The target, a bacterial acylphosphatase, presents a mixed chemical problem. Its site is a stretch of strands where several arginines, an aspartate and exposed backbone groups lie beside aromatic side chains, so a binder meets charge, hydrogen bonding and nonpolar surface within a small area. The binder is a helical miniprotein of 67 residues. Structures and binding changes alike are computed for each variant, not measured.

Target sequence: MGDIRMTAWVRGRVQGVGFRWWVRARALELGLTGAATNLVDGRVEVVAEGTRQDCERLLAMLQGGSAPGRVDFVAPRWGEHRGSFTGFVER

Starting design: SLGPISEAAFEELLADYLESLESIGRGAAEYEEEKGEPPSPEQIQDNLENSRTAFLRRIEERRREAA

Here is the predicted structure of the unmutated complex.
Amino acid sequence: MGDIRMTAWVRGRVQGVGFRWWVRARALELGLTGAATNLVDGRVEVVAEGTRQDCERLLAMLQGGSAPGRVDFVAPRWGEHRGSFTGFVER
Amino acid sequence: SLGPISEAAFEELLADYLESLESIGRGAAEYEEEKGEPPSPEQIQDNLENSRTAFLRRIEERRREAA
Repeated sequence: MGDIRMTAWVRGRVQGVGFRWWVRARALELGLTGAATNLVDGRVEVVAEGTRQDCERLLAMLQGGSAPGRVDFVAPRWGEHRGSFTGFVER
Repeated sequence: SLGPISEAAFEELLADYLESLESIGRGAAEYEEEKGEPPSPEQIQDNLENSRTAFLRRIEERRREAA
């Protein structure tokens, strides 16, 4: 299996501004499955599964300045594909 | 053409920008604490540049609205 999991914790003004919707749209364009989840501390957790290349593209988009709100810092973590997602959802 | 930005609008946008810079620093510090090494200089540079560019873009938008 060539698929992997990327988990990215996104810090900034990223809740209540359309950020998770934007992430979902970008992830679907890339064919990624996963979820973007609001955390109680104000961050958004982005879990994406697919090829390394597509996950890296999503990561670049998170950092690229085009997202709604204000993305201040993105902390990625790479891991093994788990296959627990159908599509890409907002949580 | 560009109009003037009000002092109140500029202060609002500046405050948001300064908050972003602090948030970048907090993110980097937390990353280093967890990973035992700092984030890459490239990532920090990108975050700082994005924050600066967004600030300038918002200034321009307000000046366009005032024109």

At the start, the binder's first helix faces target R11, R13, R70, D72 and F73. Its connecting loop and second helix also rest on target F73, and the second helix makes hydrogen bonds to the target backbone. Each trial edits the best design so far, called the reference, and is judged against it.

Trial 1 is S23->R, and the predicted binding verdict is strongly unfavorable. Binder S23, in the first helix, sits against target D72 and hydrogen-bonds to it. Arginine could in principle pair with that aspartate, but the variant cannot be placed reliably on the target. A long cation is probably hard to fit in this close spot among target arginines. The starting design remains the reference.

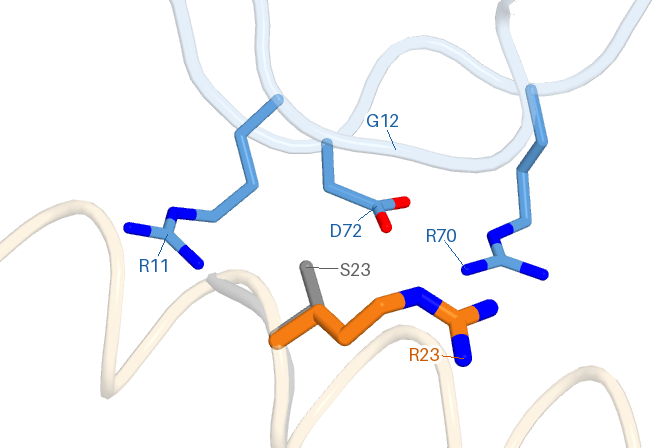
S23->R laid onto the earlier pose near target R11, G12, R70 and D72, with the old side chain gray, the new one orange and target residues blue. In every panel, a dashed line is a polar contact in that particular model; the discussion ignores those that don't recur across predictions.

In trial 2, the computed binding call for E19->T is a large loss. Binder E19, in the first helix, only grazes target R70, and the variant has no dependable pose, so the contacts do not explain the drop. Threonine's branched side chain suits helices poorly, which may contribute. E19 stays.

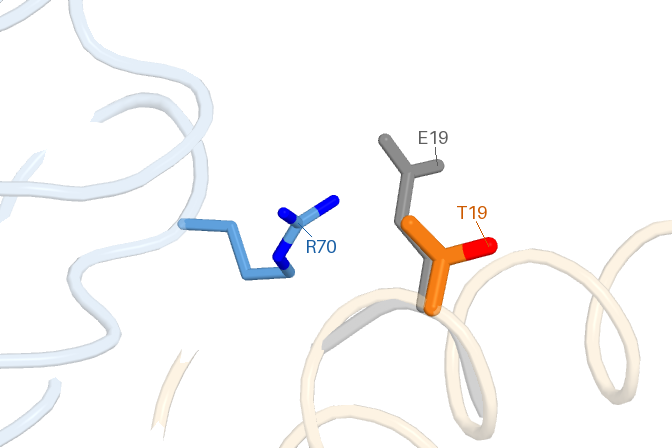
E19->T laid onto the earlier pose, beside target R70.

In trial 3, the binder with Q43->L is predicted to underperform the reference. Binder Q43, in the second helix, lies against target F73 and hydrogen-bonds to the backbone of target V74. Leucine offers nonpolar surface but cannot make that bond, a plausible cost, though the variant's placement is too uncertain to confirm it. The edit is dropped.

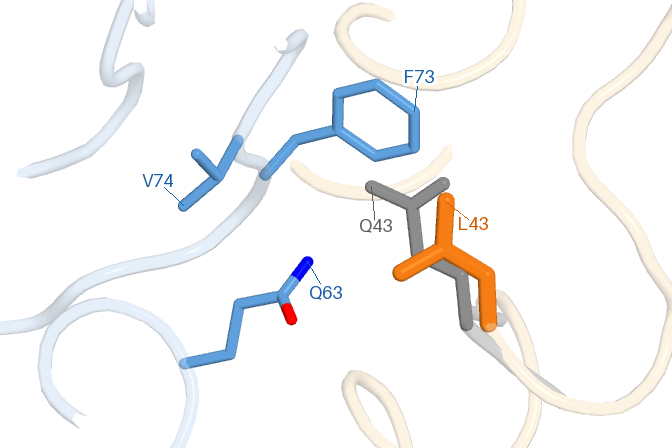
Q43->L laid onto the earlier pose, with target Q63, F73 and V74.

Trial 4, D46->Q, greatly increases the binder's predicted affinity. Binder D46, in the second helix, has no consistent partner, whereas glutamine rests against target Q63 and hydrogen-bonds to its backbone. The longer, neutral amide can donate a hydrogen bond, which may be the advantage. Binder E34 also gains a salt bridge to target R77, so the benefit may extend beyond the edited position. This variant becomes the reference.

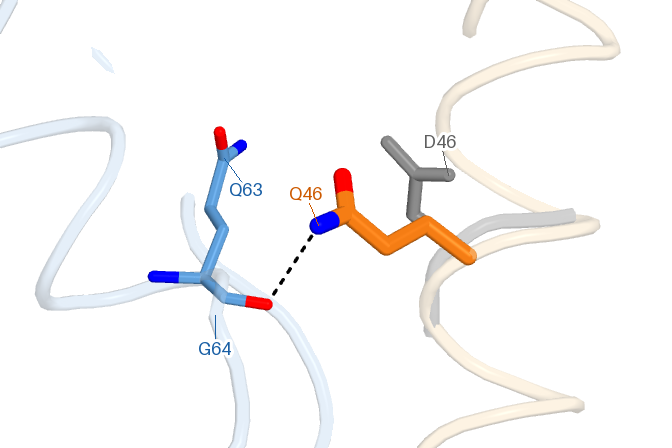
D46->Q beside target Q63 and G64.

In trial 5, the modelled effect of S23->D on binding is negative. The aspartate gains a salt bridge and packing with target R11, plus a hydrogen bond to the backbone of target G12. However, it replaces serine's hydrogen bond to target D72 with two negative charges side by side, and binder Q46 loses its hold on target Q63. These costs appear to outweigh the new contacts, and S23 is kept.

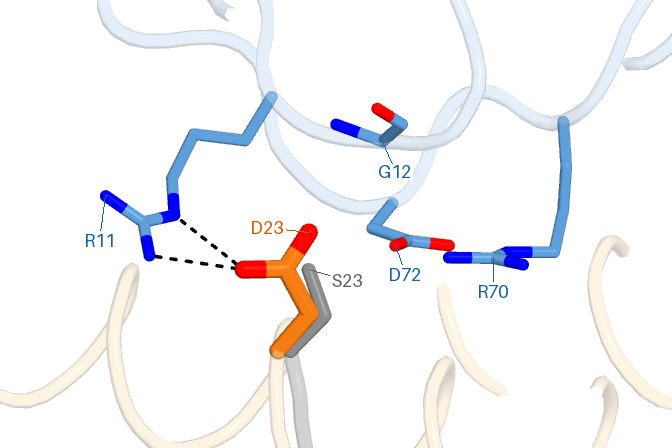
S23->D among target R11, G12, R70 and D72.

For A54->R in trial 6, the predicted verdict is about neutral. Binder A54, in the second helix, makes no lasting contact, while arginine reaches target R70 and lies against it. Elsewhere, binder E19 gains a salt bridge to target R13 and binder R58 no longer sits near that like charge, but binder E34 loses its bridge to target R77. The changes may cancel, and the edit is not carried forward.

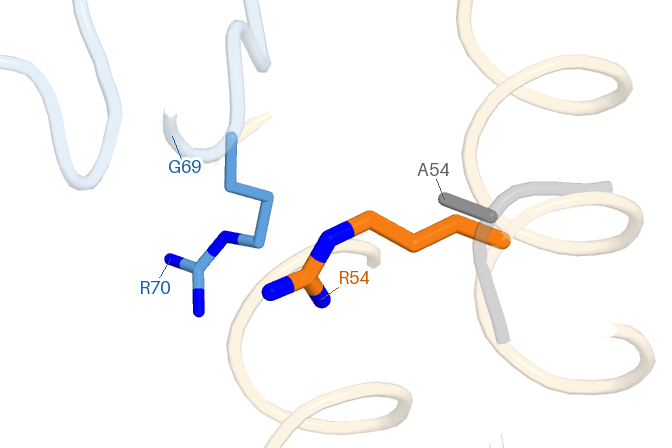
A54->R beside target G69 and R70.

The computed call for G27->W, trial 7, is a heavy loss. Binder G27, in the first helix, only brushes target R11 and F73. That can look like room to fill, but with tryptophan no trustworthy bound arrangement emerges. The helix probably passes too close to the target here to accept a large ring. Glycine stays.

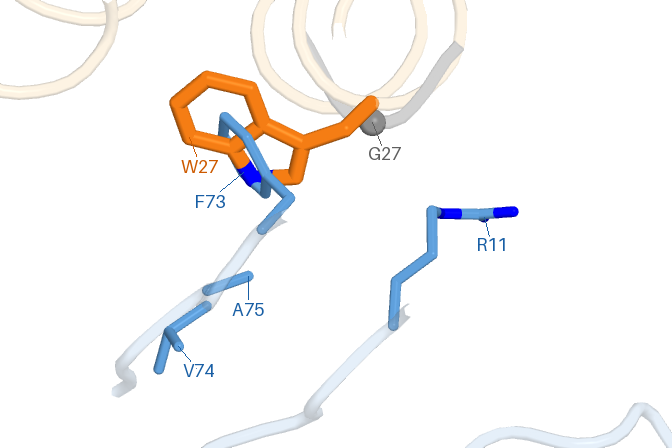
G27->W laid onto the earlier pose, with target R11, F73, V74 and A75.

In trial 8, the binder with N50->D is predicted to fall far short of the reference. Binder N50, in the second helix, hydrogen-bonds to the backbone of target Q63. Aspartate has nearly the same shape but replaces a donor group with a negative charge, which could spoil that bond. The variant's pose is uncertain, and N50 is retained.

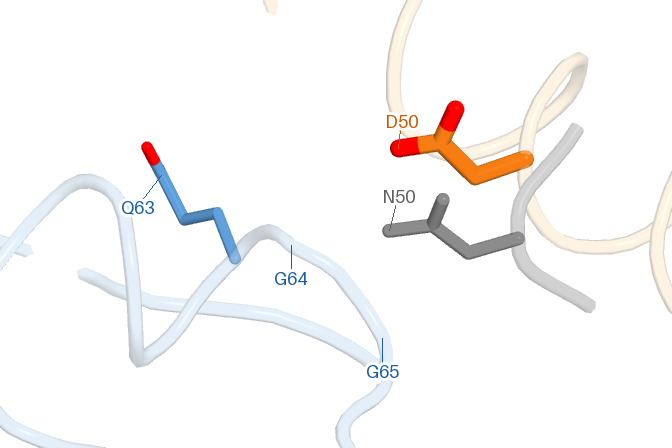
N50->D near target Q63, G64 and G65.

Trial 9, S20->H, sharply decreases the expected affinity. Binder S20, in the first helix, tucks against target R70 and hydrogen-bonds to target D72, sharing that partner with binder S23. Histidine can also form hydrogen bonds, but its ring is probably too bulky for the same geometry, and the variant finds no convincing pose. The reference stands.

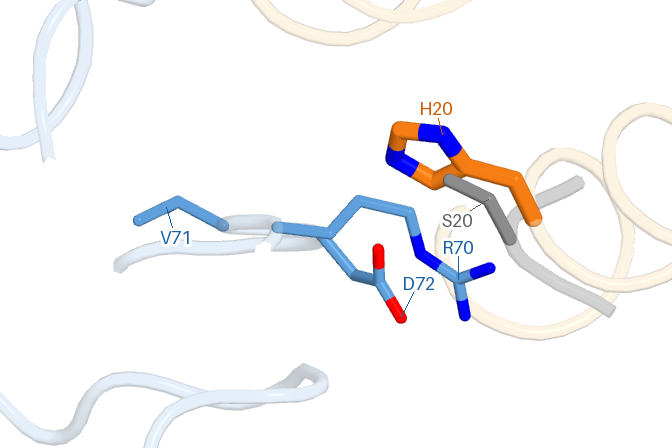
S20->H beside target R70, V71 and D72.

In trial 10, the modelled effect of E19->D is essentially neutral. The shorter acid forms a salt bridge with target R70, which glutamate hardly contacts. The bridge may add little because binder D16 already pairs with that arginine, or because aspartate is less comfortable in a helix. The reference keeps E19.

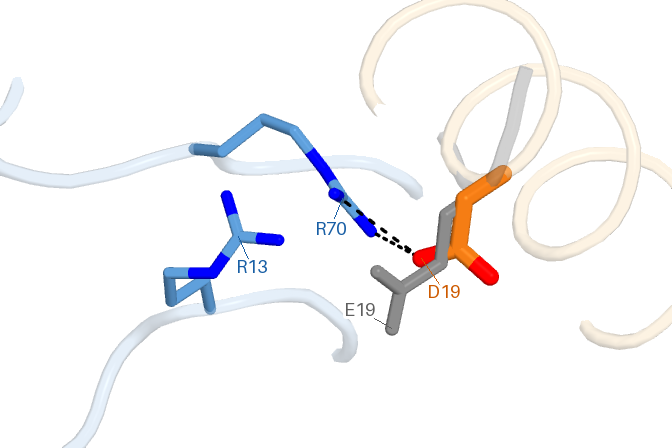
E19->D with target R13 and R70.

Looking at D16->L in trial 11, the predicted verdict is strongly unfavorable. Binder D16, in the first helix, forms salt bridges with target R13 and R70. Leucine can pair with neither, and the variant has no well-defined position on the target. This suggests that the acid anchors its end of the helix to the arginines. D16 stays.

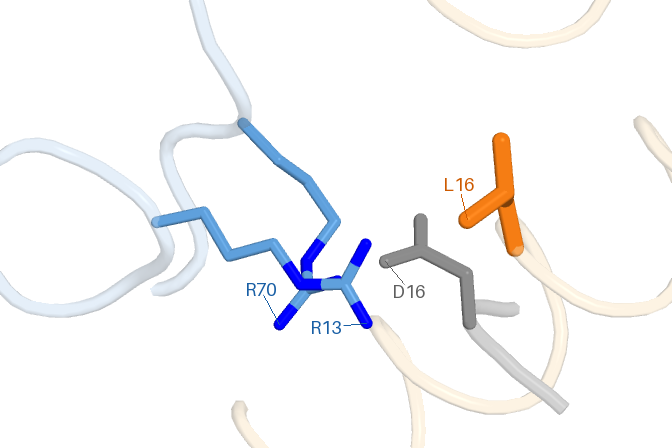
D16->L with target R13 and R70.

In trial 12, the computed call for E34->V is a gain. Binder E34, in the first helix, forms a salt bridge with target R77. Valine instead nestles against target W9, A75 and R77, while its backbone hydrogen-bonds to R77. A compact nonpolar group plausibly suits this patch of indole ring, methyl group and arginine stem better than a charge does.

Other contacts shift too. Binder I24 and A28 now meet target F73, and binder E30 lies against target R43. Meanwhile binder Q43 loses its hydrogen bond to target V74, and binder Q46 loses contact with target Q63, suggesting that the interface leans more on the first helix. The new reference carries D46->Q + E34->V.

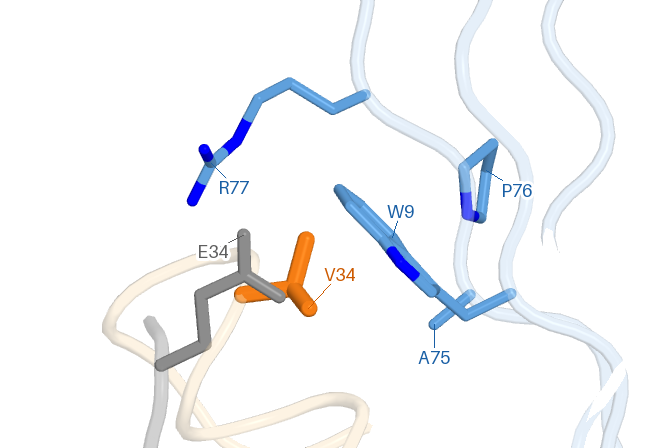
E34->V with the old binder laid onto the new pose, near target W9, A75, P76 and R77.

In trial 13, the binder with A54->R is predicted to underperform the updated reference. As before, arginine reaches target R70 where alanine has no steady partner, but now its charge sits close to those of target R13 and R70. Binder E19 gains packing with target R70, while binder V34 slips off target A75. Repulsion in the shifted pose may explain why a previously neutral edit now carries a cost. A54 is kept.

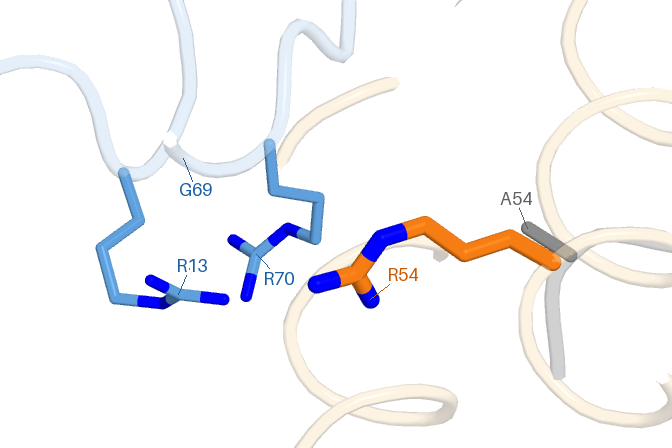
A54->R near target R13, G69 and R70.

Trial 14 repeats S23->D on this reference, and predicted affinity drops steeply. Aspartate again engages target R11 and the G12 backbone, trading serine's hydrogen bond for like charge beside target D72. Binder Q43 and N50 recover hydrogen bonds to the target backbone, but binder I24, E30 and V34 lose their packing with target F73, R43 and W9, respectively. The opposed acids may unsettle the first helix, and the edit is again dropped.

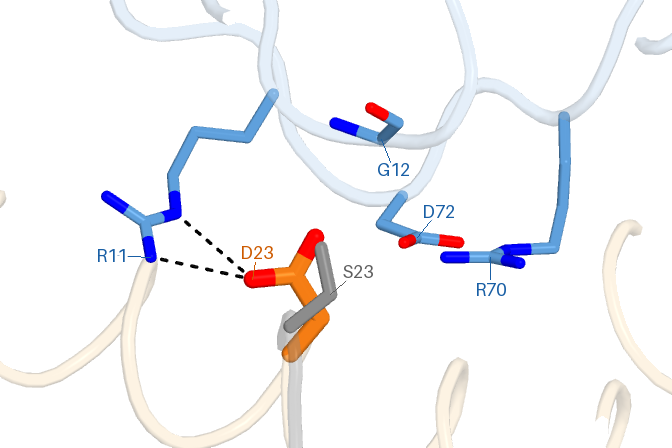
S23->D with target R11, G12, R70 and D72.

In trial 15, the modelled effect of P39->M is strongly negative. Binder P39 sits in the loop between the helices and rests on target F73. Methionine is also nonpolar, yet the variant cannot be positioned with confidence. Proline's rigid ring may both shape the loop and fit the phenylalanine in a way that a flexible chain cannot. P39 remains.

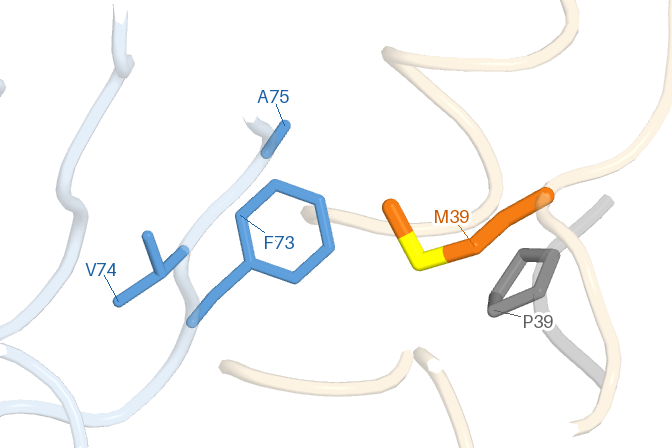
P39->M near target F73, V74 and A75.

For E19->A in trial 16, the predicted verdict is about neutral. Alanine, like glutamate, only skims target R70, and the reference is unchanged. Since aspartate and alanine are both tolerated, the loss with threonine is unlikely to reflect missing charge alone. Its branched shape is a better guess, although the three edits are made on different references.

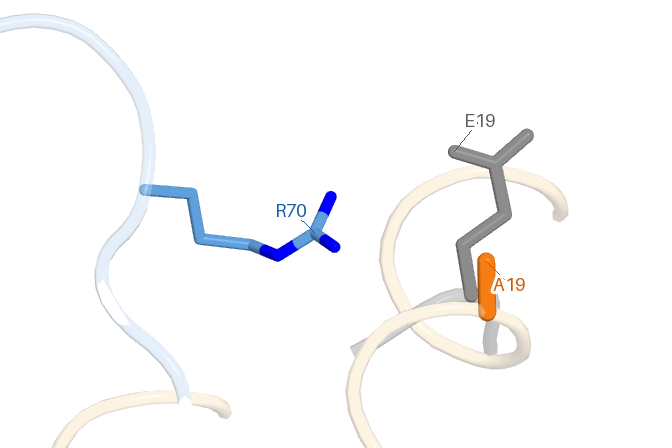
E19->A beside target R70.

The best design overall is that of trial 12, D46->Q + E34->V. It is predicted to bind far better than the start, with a confidently modelled interface.

Final design: SLGPISEAAFEELLADYLESLESIGRGAAEYEEVKGEPPSPEQIQQNLENSRTAFLRRIEERRREAA

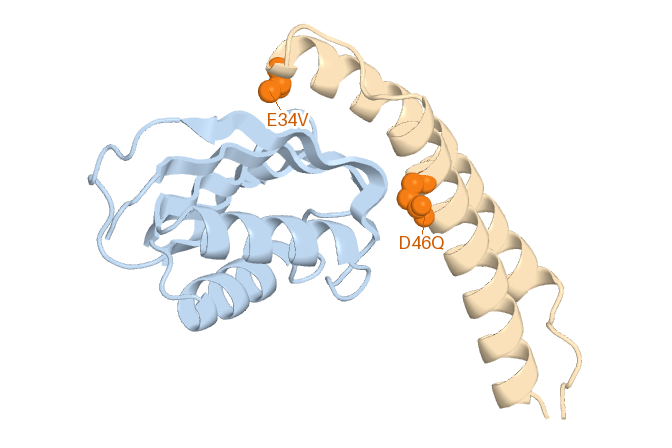
The final complex, with the target pale blue, the binder pale orange and the changed side chains, V34 and Q46, as orange spheres.

The predictions favor a binder whose first helix follows the target's changing chemistry. At one end they favor an acid at binder position 16 for target R13 and R70, then small hydrogen-bonding serines at 20 and 23 for target D72. Farther along, they favor glycine over a bulky ring at 27, and compact, nonpolar valine over glutamate at 34, against target W9, A75 and R77. Binder E30 pairs with target R11 and R43, though no trial tests it.

Target F73 is the nonpolar center, surrounded by binder I24, A28, Y31, P39, Q43 and N47. Of these only 39 and 43 are tested, and the predictions prefer proline and glutamine there. They also favor neutral amides over aspartate at binder 46 and 50, although neither keeps its bond to target Q63 in the final model. Binder position 19 accepts either acid or alanine, but fares badly with threonine.

The changes to avoid, by these predictions, are bulk at binder positions 20, 23 and 27, an acid beside target D72, loss of the acid at binder 16, and arginine at binder 54 near the target's own arginines. An extra salt bridge is not enough to improve predicted binding when the surrounding fit gains nothing.